A nanobody against ribose-phosphate diphosphokinase

A lysine on a helix, close to a strand bearing phenylalanine and leucine, marked this site on an ecdysozoan ribose-phosphate diphosphokinase. Every structure described here was computed, and each effect on binding comes from a calculation rather than an experiment.

Target sequence, possibly a single domain: GFFDIPVDNLYAEPAVLKWIKENIPEWRNSIIVSPDAGGAKRVTSIADRLNVEFALIHKERKKANEVSSMVLVGDVKDRVAILVDDMADTCGTICHAAEKLMDAGATKVYAILTHGIFSGPAISRINNACFEAVVVTNTIPQDGHMRDCPKIQINMEHFLSIG

Starting nanobody: QVQLQESGGGLVQAGGSLRLSCAAAGRTSGIIKVGWFRQAPGKEREFVGTMLWRSGSTYYADSVKGRFIISRDNAKNTVYLQMNSLKPEDTAVYYCAALSMDGDTNEEYDYWGQGTQVTVSS

This is the structural model for those sequences.
């Protein structure tokens, strides 16, 4: 897909760290979560910089024709869970991940994404999900999304990181 | 770089137990998670279980849940796989694998051990 945009990868971590420290007062009691196994290095790096723990969610394919289930590895109980990922389109995965994290005892759930495509049912899913906020850069226009979903916020620090 | 070496394999009767070791050497400070996999002849490599390095949190495949336990000795940089109530179906070469911050692959794991044979006789 769209995974050959290395400039966005370079800016994401510093902007994510700054936004977390400035906007989540209880960030020292947080846990950084990847909604899939492929994000393990990203969330580990962020967690190290914040001196907090990380957790991973991944889909488990157990048998042919069985419904895939999300598996959380890591303890989120009584912590603020911060999902970090590079993009979301229809948001089924991140909204399911938020539900899983709340069921496991997280006190609040944030999502921080580089690209918010938010097509199809995404806005409806986010509005009905248990997010405190969904933070994106404005690499894709967000004006309509923010009008229909007050949980969506823009991380303006992404522009300041392009120095 | 991380080097992984499995040990502890062998022949065991059904219903028995065996403990595998995975010794990690080299730049172990960057390890994110360690996994155990197994491969029987003519079959695809199968996930057995994983442990997150920092927290110790574990997750197991359904086929081994309740029988296999992953643990670790921080002082020795060694991960163990305790295998209880072994069945002939558990016969395989067992591999440990590690994901590390200093790895340069796009795979789920960057480093793999050479494997150790476990044979469960009926």
């Amino acid at each position: 897909g769209f995974f050959d945009i290395p400039v966005d990868n370079l800016y994401a971590e510093p902007a994510v760290l700054k936004w977390i420290k400035e906007n989540i007062p209880e960030w020292r009691n947080s846990i950084i979560v990847s909604p899939d196994a492929g994000g393990a290095k990203r969330v580990t790096s962020i967690a190290d910089r914040l001196n907090v723990e990380f957790a991973l969610i991944h889909k488990e394919r157990k048998k042919a024709n069985e419904v895939s289930s999300m598996v959380l590895v890591g303890d989120v109980k009584d912590r603020v869970a911060i999902l970090v990922d590079d993009m979301a389109d229809t948001c089924g995965t991140i909204c399911h991940a938020a539900e899983k994290l709340m069921d496991a005892g997280a006190t609040k759930v944030y999502a921080i994404l580089t690209h918010g495509i938010f097509s199809g049912p995404a806005i409806s899913r986010i509005n009905n999900a248990c997010f405190e906020a969904v933070v994106v850069t404005n690499t894709i226009p967000q004006d309509g999304h923010m009008r229909d979903c007050p949980k969506i916020q823009i991380n303006m620090e992404h522009f300041l990181s392009i120095g | 770089q991380v080097q992984l070496q499995e040990s502890g394999g062998g022949l065991v009767q059904a219903g028995g137990s065996l403990r595998l070791s995975c010794a990690a050497a080299g730049r172990t400070s960057g390890i994110i998670k360690v996994g155990w996999f197994r491969q029987a002849p003519g079959k695809e490599r199968e996930f057995v279980g994983t442990m997150l390095w920092r927290s110790g949190s574990t997750y197991y495949a359904d086929s081994v849940k309740g029988r296999f336990i992953i643990s670790r000795d921080n002082a020795k940089n060694t991960v163990y796989l305790q295998m209880n109530s072994l069945k002939p179906e558990d016969t395989a070469v067992y591999y440990c694998a590690a994901l590390s911050m200093d790895g340069d692959t796009n795979e789920e794991y960057d480093y793999w051990g050479q494997g150790t044979q476990v044979t469960v006789s009926s």

Residues are numbered sequentially along each chain, not by an antibody scheme. Each step made swaps in the binder and was compared with the baseline, the best design up to that point.

At the start, the lysine, target K41, lay against binder I32, L99 and M101 and formed a salt bridge with binder D110. Binder L52 covered target F54, L56 and V73. Binder R54 paired with target D48 and E53, and binder Y59 hydrogen-bonded to target E60.

The first step was S57Q, at a CDR2 serine that grazed target V73, G74 and D75. Predicted binding was weaker, and the baseline stood. The model could not place the variant reliably, so its contacts are unknown. Glutamine may have been too long for a spot so near the target's backbone.

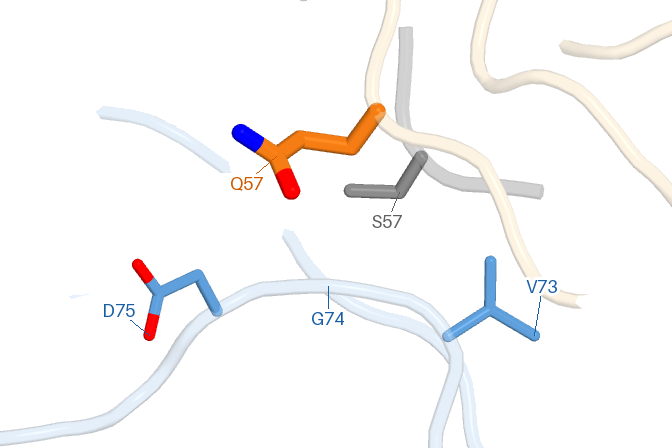
S57Q near target V73, G74 and D75, with the old side chain gray, the new one orange and target residues blue. The close-ups each come from a single predicted structure, whose polar contacts are dashed; the text follows the consensus of the predictions, so the two can differ.

T105H replaced a CDR3 threonine that only brushed target K41. By the model, this design was more likely to bind, and it became the baseline. H105 hydrogen-bonded to K41 through its backbone, so the benefit may have come from how the loop sat more than from the histidine ring.

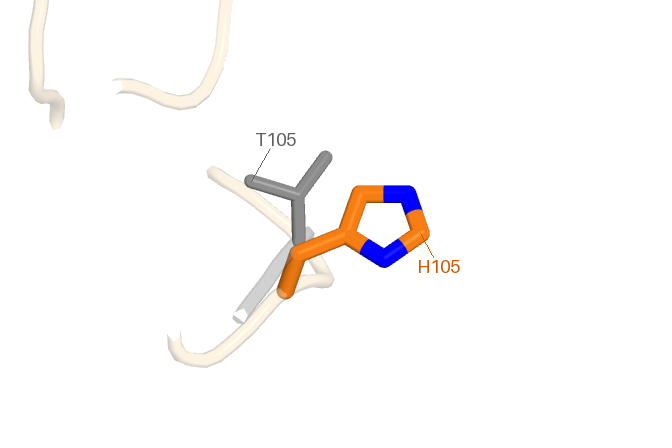
T105H, with no target residue near enough to be drawn.

Next came K33L, at a CDR1 lysine in faint contact with target A37 and L56. It weakened predicted binding and was set aside. Leucine might seem a natural partner for those nonpolar neighbors, but no dependable pose emerged to explain the loss.

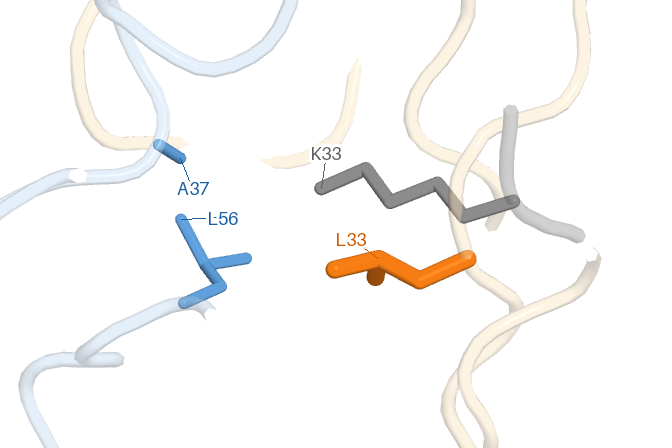
K33L beside target A37 and L56.

M101Y changed a CDR3 methionine that rested against target K41 and T44. The variant was less likely to bind, by the model, and was dropped. The tyrosine kept T44 and hydrogen-bonded to target D48, but no longer lay against K41. In this pose, the new bond perhaps did not make up for uncovering the lysine's hydrocarbon stem.

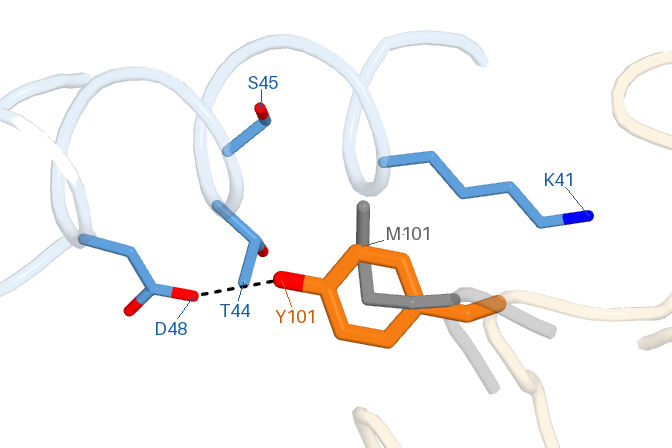
M101Y among target K41, T44, S45 and D48.

T58A/D110E combined swaps at a CDR2 threonine that skimmed target V73 and at the CDR3 aspartate paired with target K41. Predicted binding grew stronger, and both were carried forward. A58 still only skimmed V73, and E110 kept the salt bridge. Glutamate's longer reach may have suited the lysine, but the unchanged contacts do not explain the gain, and neither swap was tested alone.

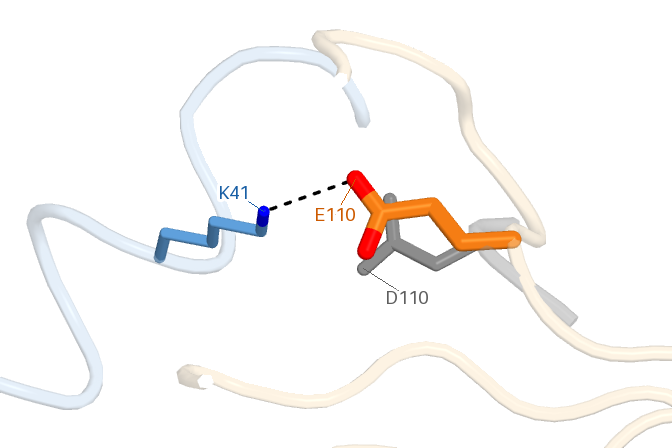
D110E beside target K41.

S57Y/E108I returned to the serine near target V73, G74 and D75, and also replaced a CDR3 glutamate lying against target A37. Predicted binding was far weaker, so neither was kept. The model found no convincing arrangement for the complex. A bulky ring at 57 could have crowded the target, though the change at 108 may have mattered as much.

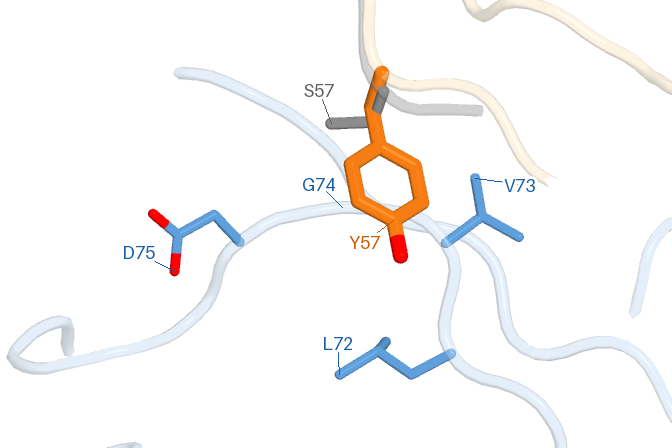
S57Y laid onto the earlier design's pose, near target L72, V73, G74 and D75.

I32L altered a CDR1 isoleucine nestled among target A40, K41, T44 and F54. Predicted binding was about the same, and the baseline kept its isoleucine. The pose shifted, with the leucine holding A40 and F54 while exchanging K41 and T44 for A37 and L56. Binder K33 gained contacts with target H58 and a salt bridge to E60. Meanwhile, binder R54 lost its bonds to target E53 and the V52 backbone, and binder Y59 lost its bond to E60. Gains and losses apparently canceled.

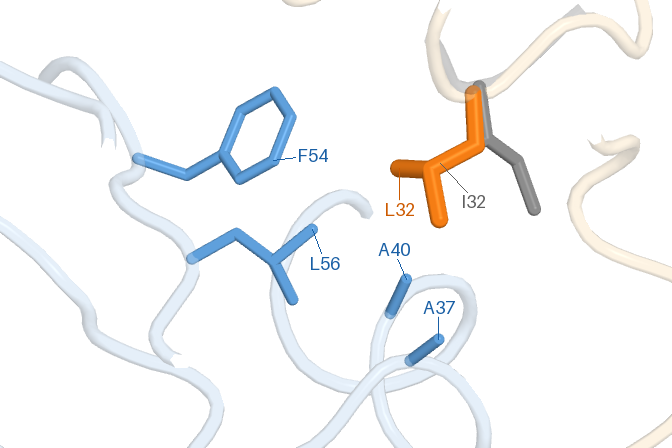
I32L with target A37, A40, F54 and L56, the old binder laid onto the new pose.

I32M/M101Y changed that same isoleucine along with the methionine on target K41 and T44. The model rated the pair much less likely to bind, and it was discarded. No trustworthy pose was obtained. Altering both nonpolar neighbors of K41 and T44 may have spoiled the fit to the helix, but the loss cannot be assigned to either swap.

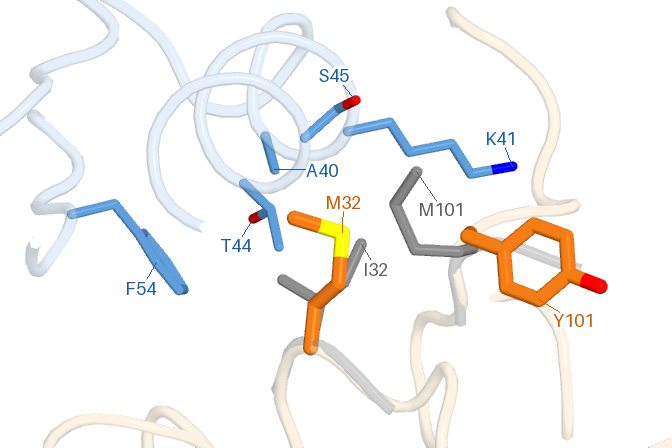
I32M/M101Y laid onto the earlier design's pose, with target A40, K41, T44, S45 and F54.

K33L was then tried on the baseline that now included T58A/D110E, where the lysine still lightly touched target A37 and L56. Predicted binding was stronger, and the swap joined the baseline. The nanobody settled into a different pose, with L33 against target L56, H58 and V73. The framework also engaged the target: binder R45 made a backbone-to-backbone hydrogen bond with target A64, and binder F47 made one with K62 while lying against E60. In exchange, binder I32 left target K41, and binder Y59 lost its E60 bond and its V73 contact.

Leucine plausibly suited this largely nonpolar patch better than a charged lysine. Because the same swap had lost earlier, its value seems to have depended on T58A/D110E, though the contacts do not show how.

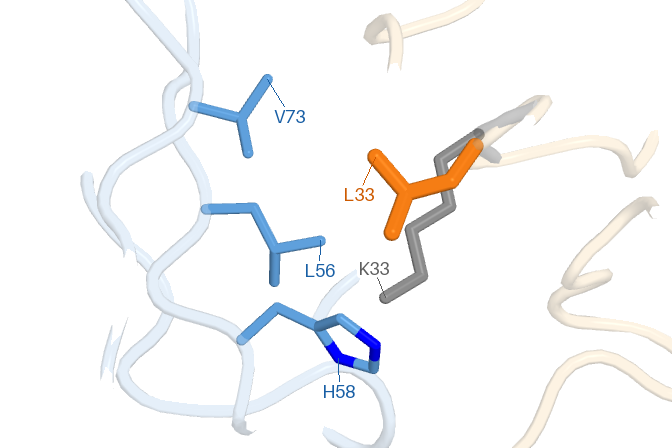
K33L with target L56, H58 and V73, the old binder laid onto the new pose.

A58L/Y59F changed the alanine at the edge of target V73 and the neighboring tyrosine, which now hydrogen-bonded to target K62 and leaned on V71. The result was far weaker predicted binding, and the baseline held. L58 found no lasting partner, while F59 touched V71 and V73 but had no hydroxyl to offer K62. The pose moved, restoring contacts of binder I32 and G103 with target K41 and of binder E108 with A37. However, binder L33 came away from target H58 and V73, and binder R45 lost its bond to A64. The pair seems to have undone part of the newer arrangement.

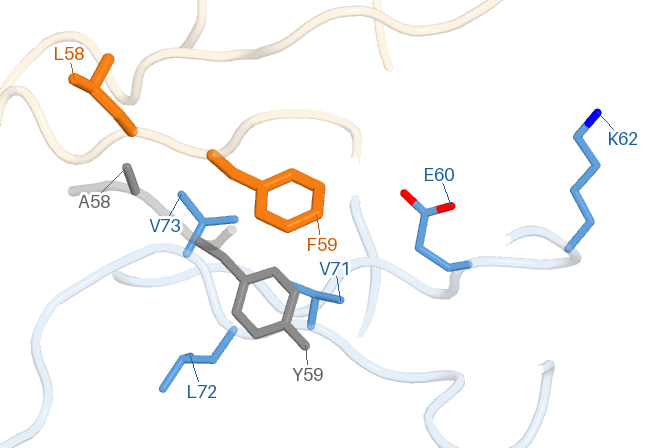
A58L/Y59F near target E60, K62, V71, L72 and V73.

Y59F/Y109F removed the hydroxyls from that tyrosine and from CDR3 Y109, which lay against target E60 and hydrogen-bonded to it. By the model, the variant was far less likely to bind, and it went no further. Its placement was too uncertain to read. The bonds to target K62 and E60 may have helped hold the pose, although their separate worth is unknown.

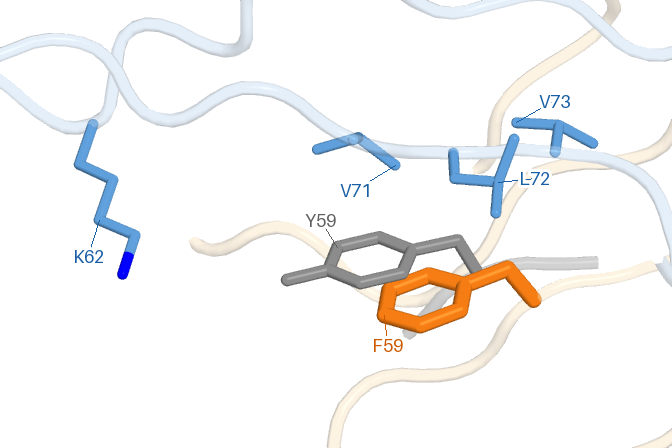
Y59F near target K62, V71, L72 and V73.

S55K put a lysine in place of a CDR2 serine just within reach of target E53. Predicted binding fell steeply, and the serine stayed. The lysine formed a salt bridge with E53 and touched target F54, but the pose shifted. Binder L33 lost target V73, and binder R45 and F47 lost their backbone bonds to A64 and K62. An attractive charge pair at one end of the site apparently cost more at the other.

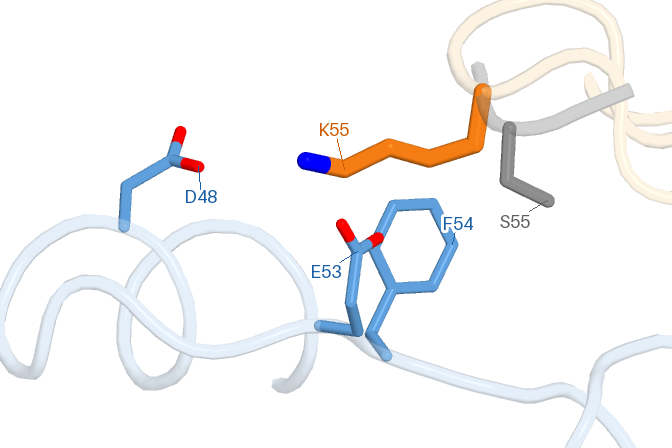
S55K beside target D48, E53 and F54.

S57T added a methyl group to the serine, which by then sat against target G74. The swap made predicted binding much weaker and was not adopted. Threonine touched the same glycine, so the contacts do not account for the loss. Every replacement tried here was larger than serine, which suggests that there was little room.

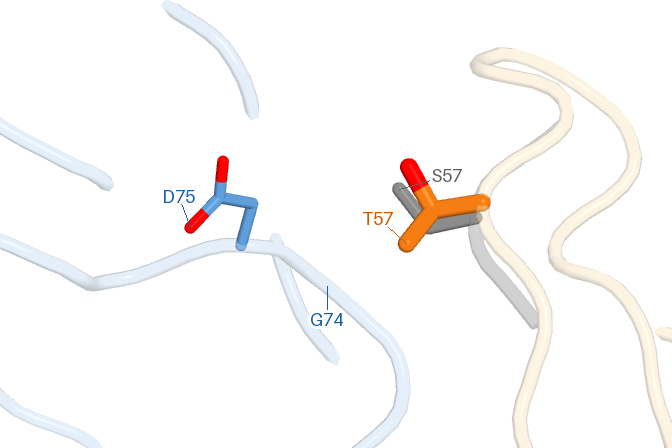
S57T next to target G74 and D75.

Y59W enlarged the ring that rested on target V71 and bonded to K62. This design was much less likely to bind, by the model, and the tyrosine was retained. The model could not settle on a pose. Tryptophan is bulkier and, like the phenylalanine tried earlier, lacks the hydroxyl, so either shape or hydrogen bonding could have been responsible.

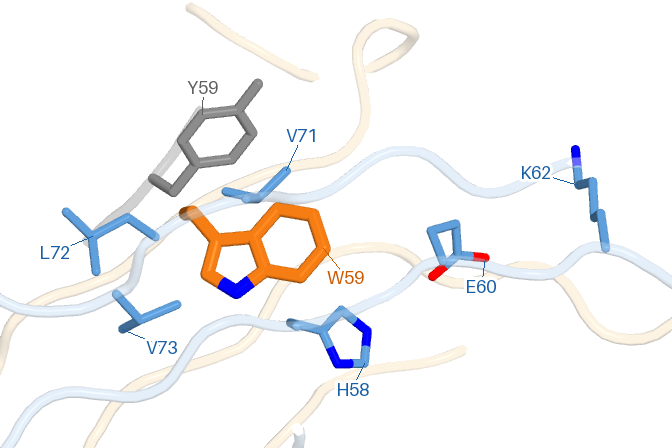
Y59W among target H58, E60, K62, V71, L72 and V73.

M101Y was revisited in the shifted pose, where the methionine touched target K41 but no longer T44. Stronger predicted binding made this the new baseline. The tyrosine lay against K41, the contact it had given up when first tried. An aromatic ring can cover a lysine's stem well, and the newer pose probably allowed it to do so.

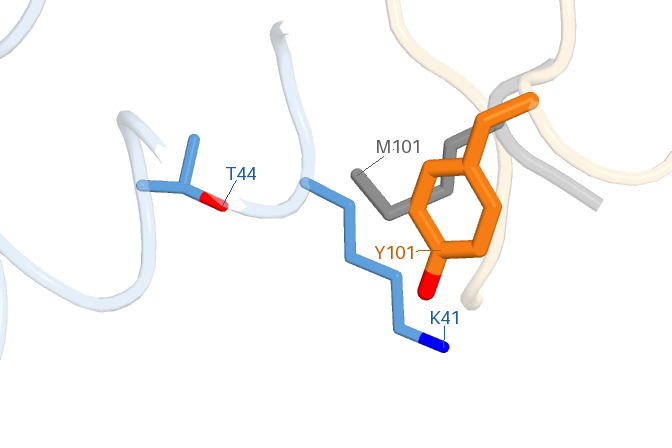
M101Y beside target K41 and T44.

That design was the best overall. It carried K33L/T58A/M101Y/T105H/D110E, with a confidently modeled interface and far stronger predicted binding than the start.

Final nanobody: QVQLQESGGGLVQAGGSLRLSCAAAGRTSGIILVGWFRQAPGKEREFVGTMLWRSGSAYYADSVKGRFIISRDNAKNTVYLQMNSLKPEDTAVYYCAALSYDGDHNEEYEYWGQGTQVTVSS

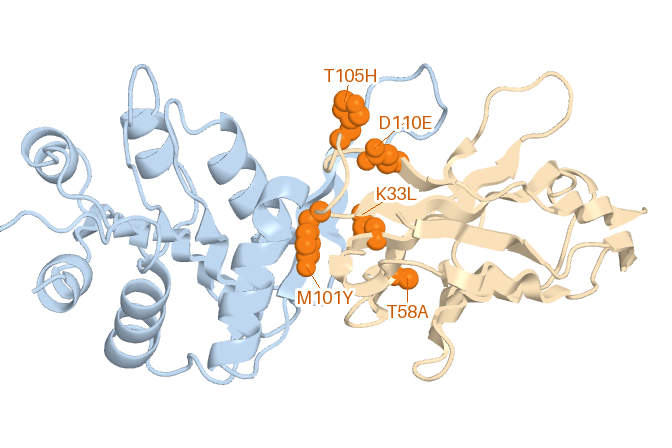
The whole final complex, with the target pale blue, the binder pale orange and the side chains that differ from the start as orange spheres.

On this target, the predictions favor a nonpolar core with polar contacts around it. Binder L33 and L52 covered the strand surface formed by target F54, L56, H58 and V73. On the helix, binder I32 and L99 met target A37, and the ring of binder Y101 lay against K41. Binder R54 supplied a positive charge for target D48, and binder E107 bonded to the backbone of target A37 and G38 despite the like charge of D36 nearby. At the other end, binder R45 and F47 paired backbone to backbone with target A64 and K62. Tyrosine was favored at binder 59, against target V71, although its K62 bond was absent from the final model. Binder Y109 offered a ring and hydroxyl to target E60.

The predictions argue against anything larger than serine at binder 57, against replacing Y59, and against gaining a salt bridge at 55 at the expense of the framework's backbone bonds. They also favor retesting a rejected swap once the baseline has changed, since K33L and M101Y each lost in one setting and won in another.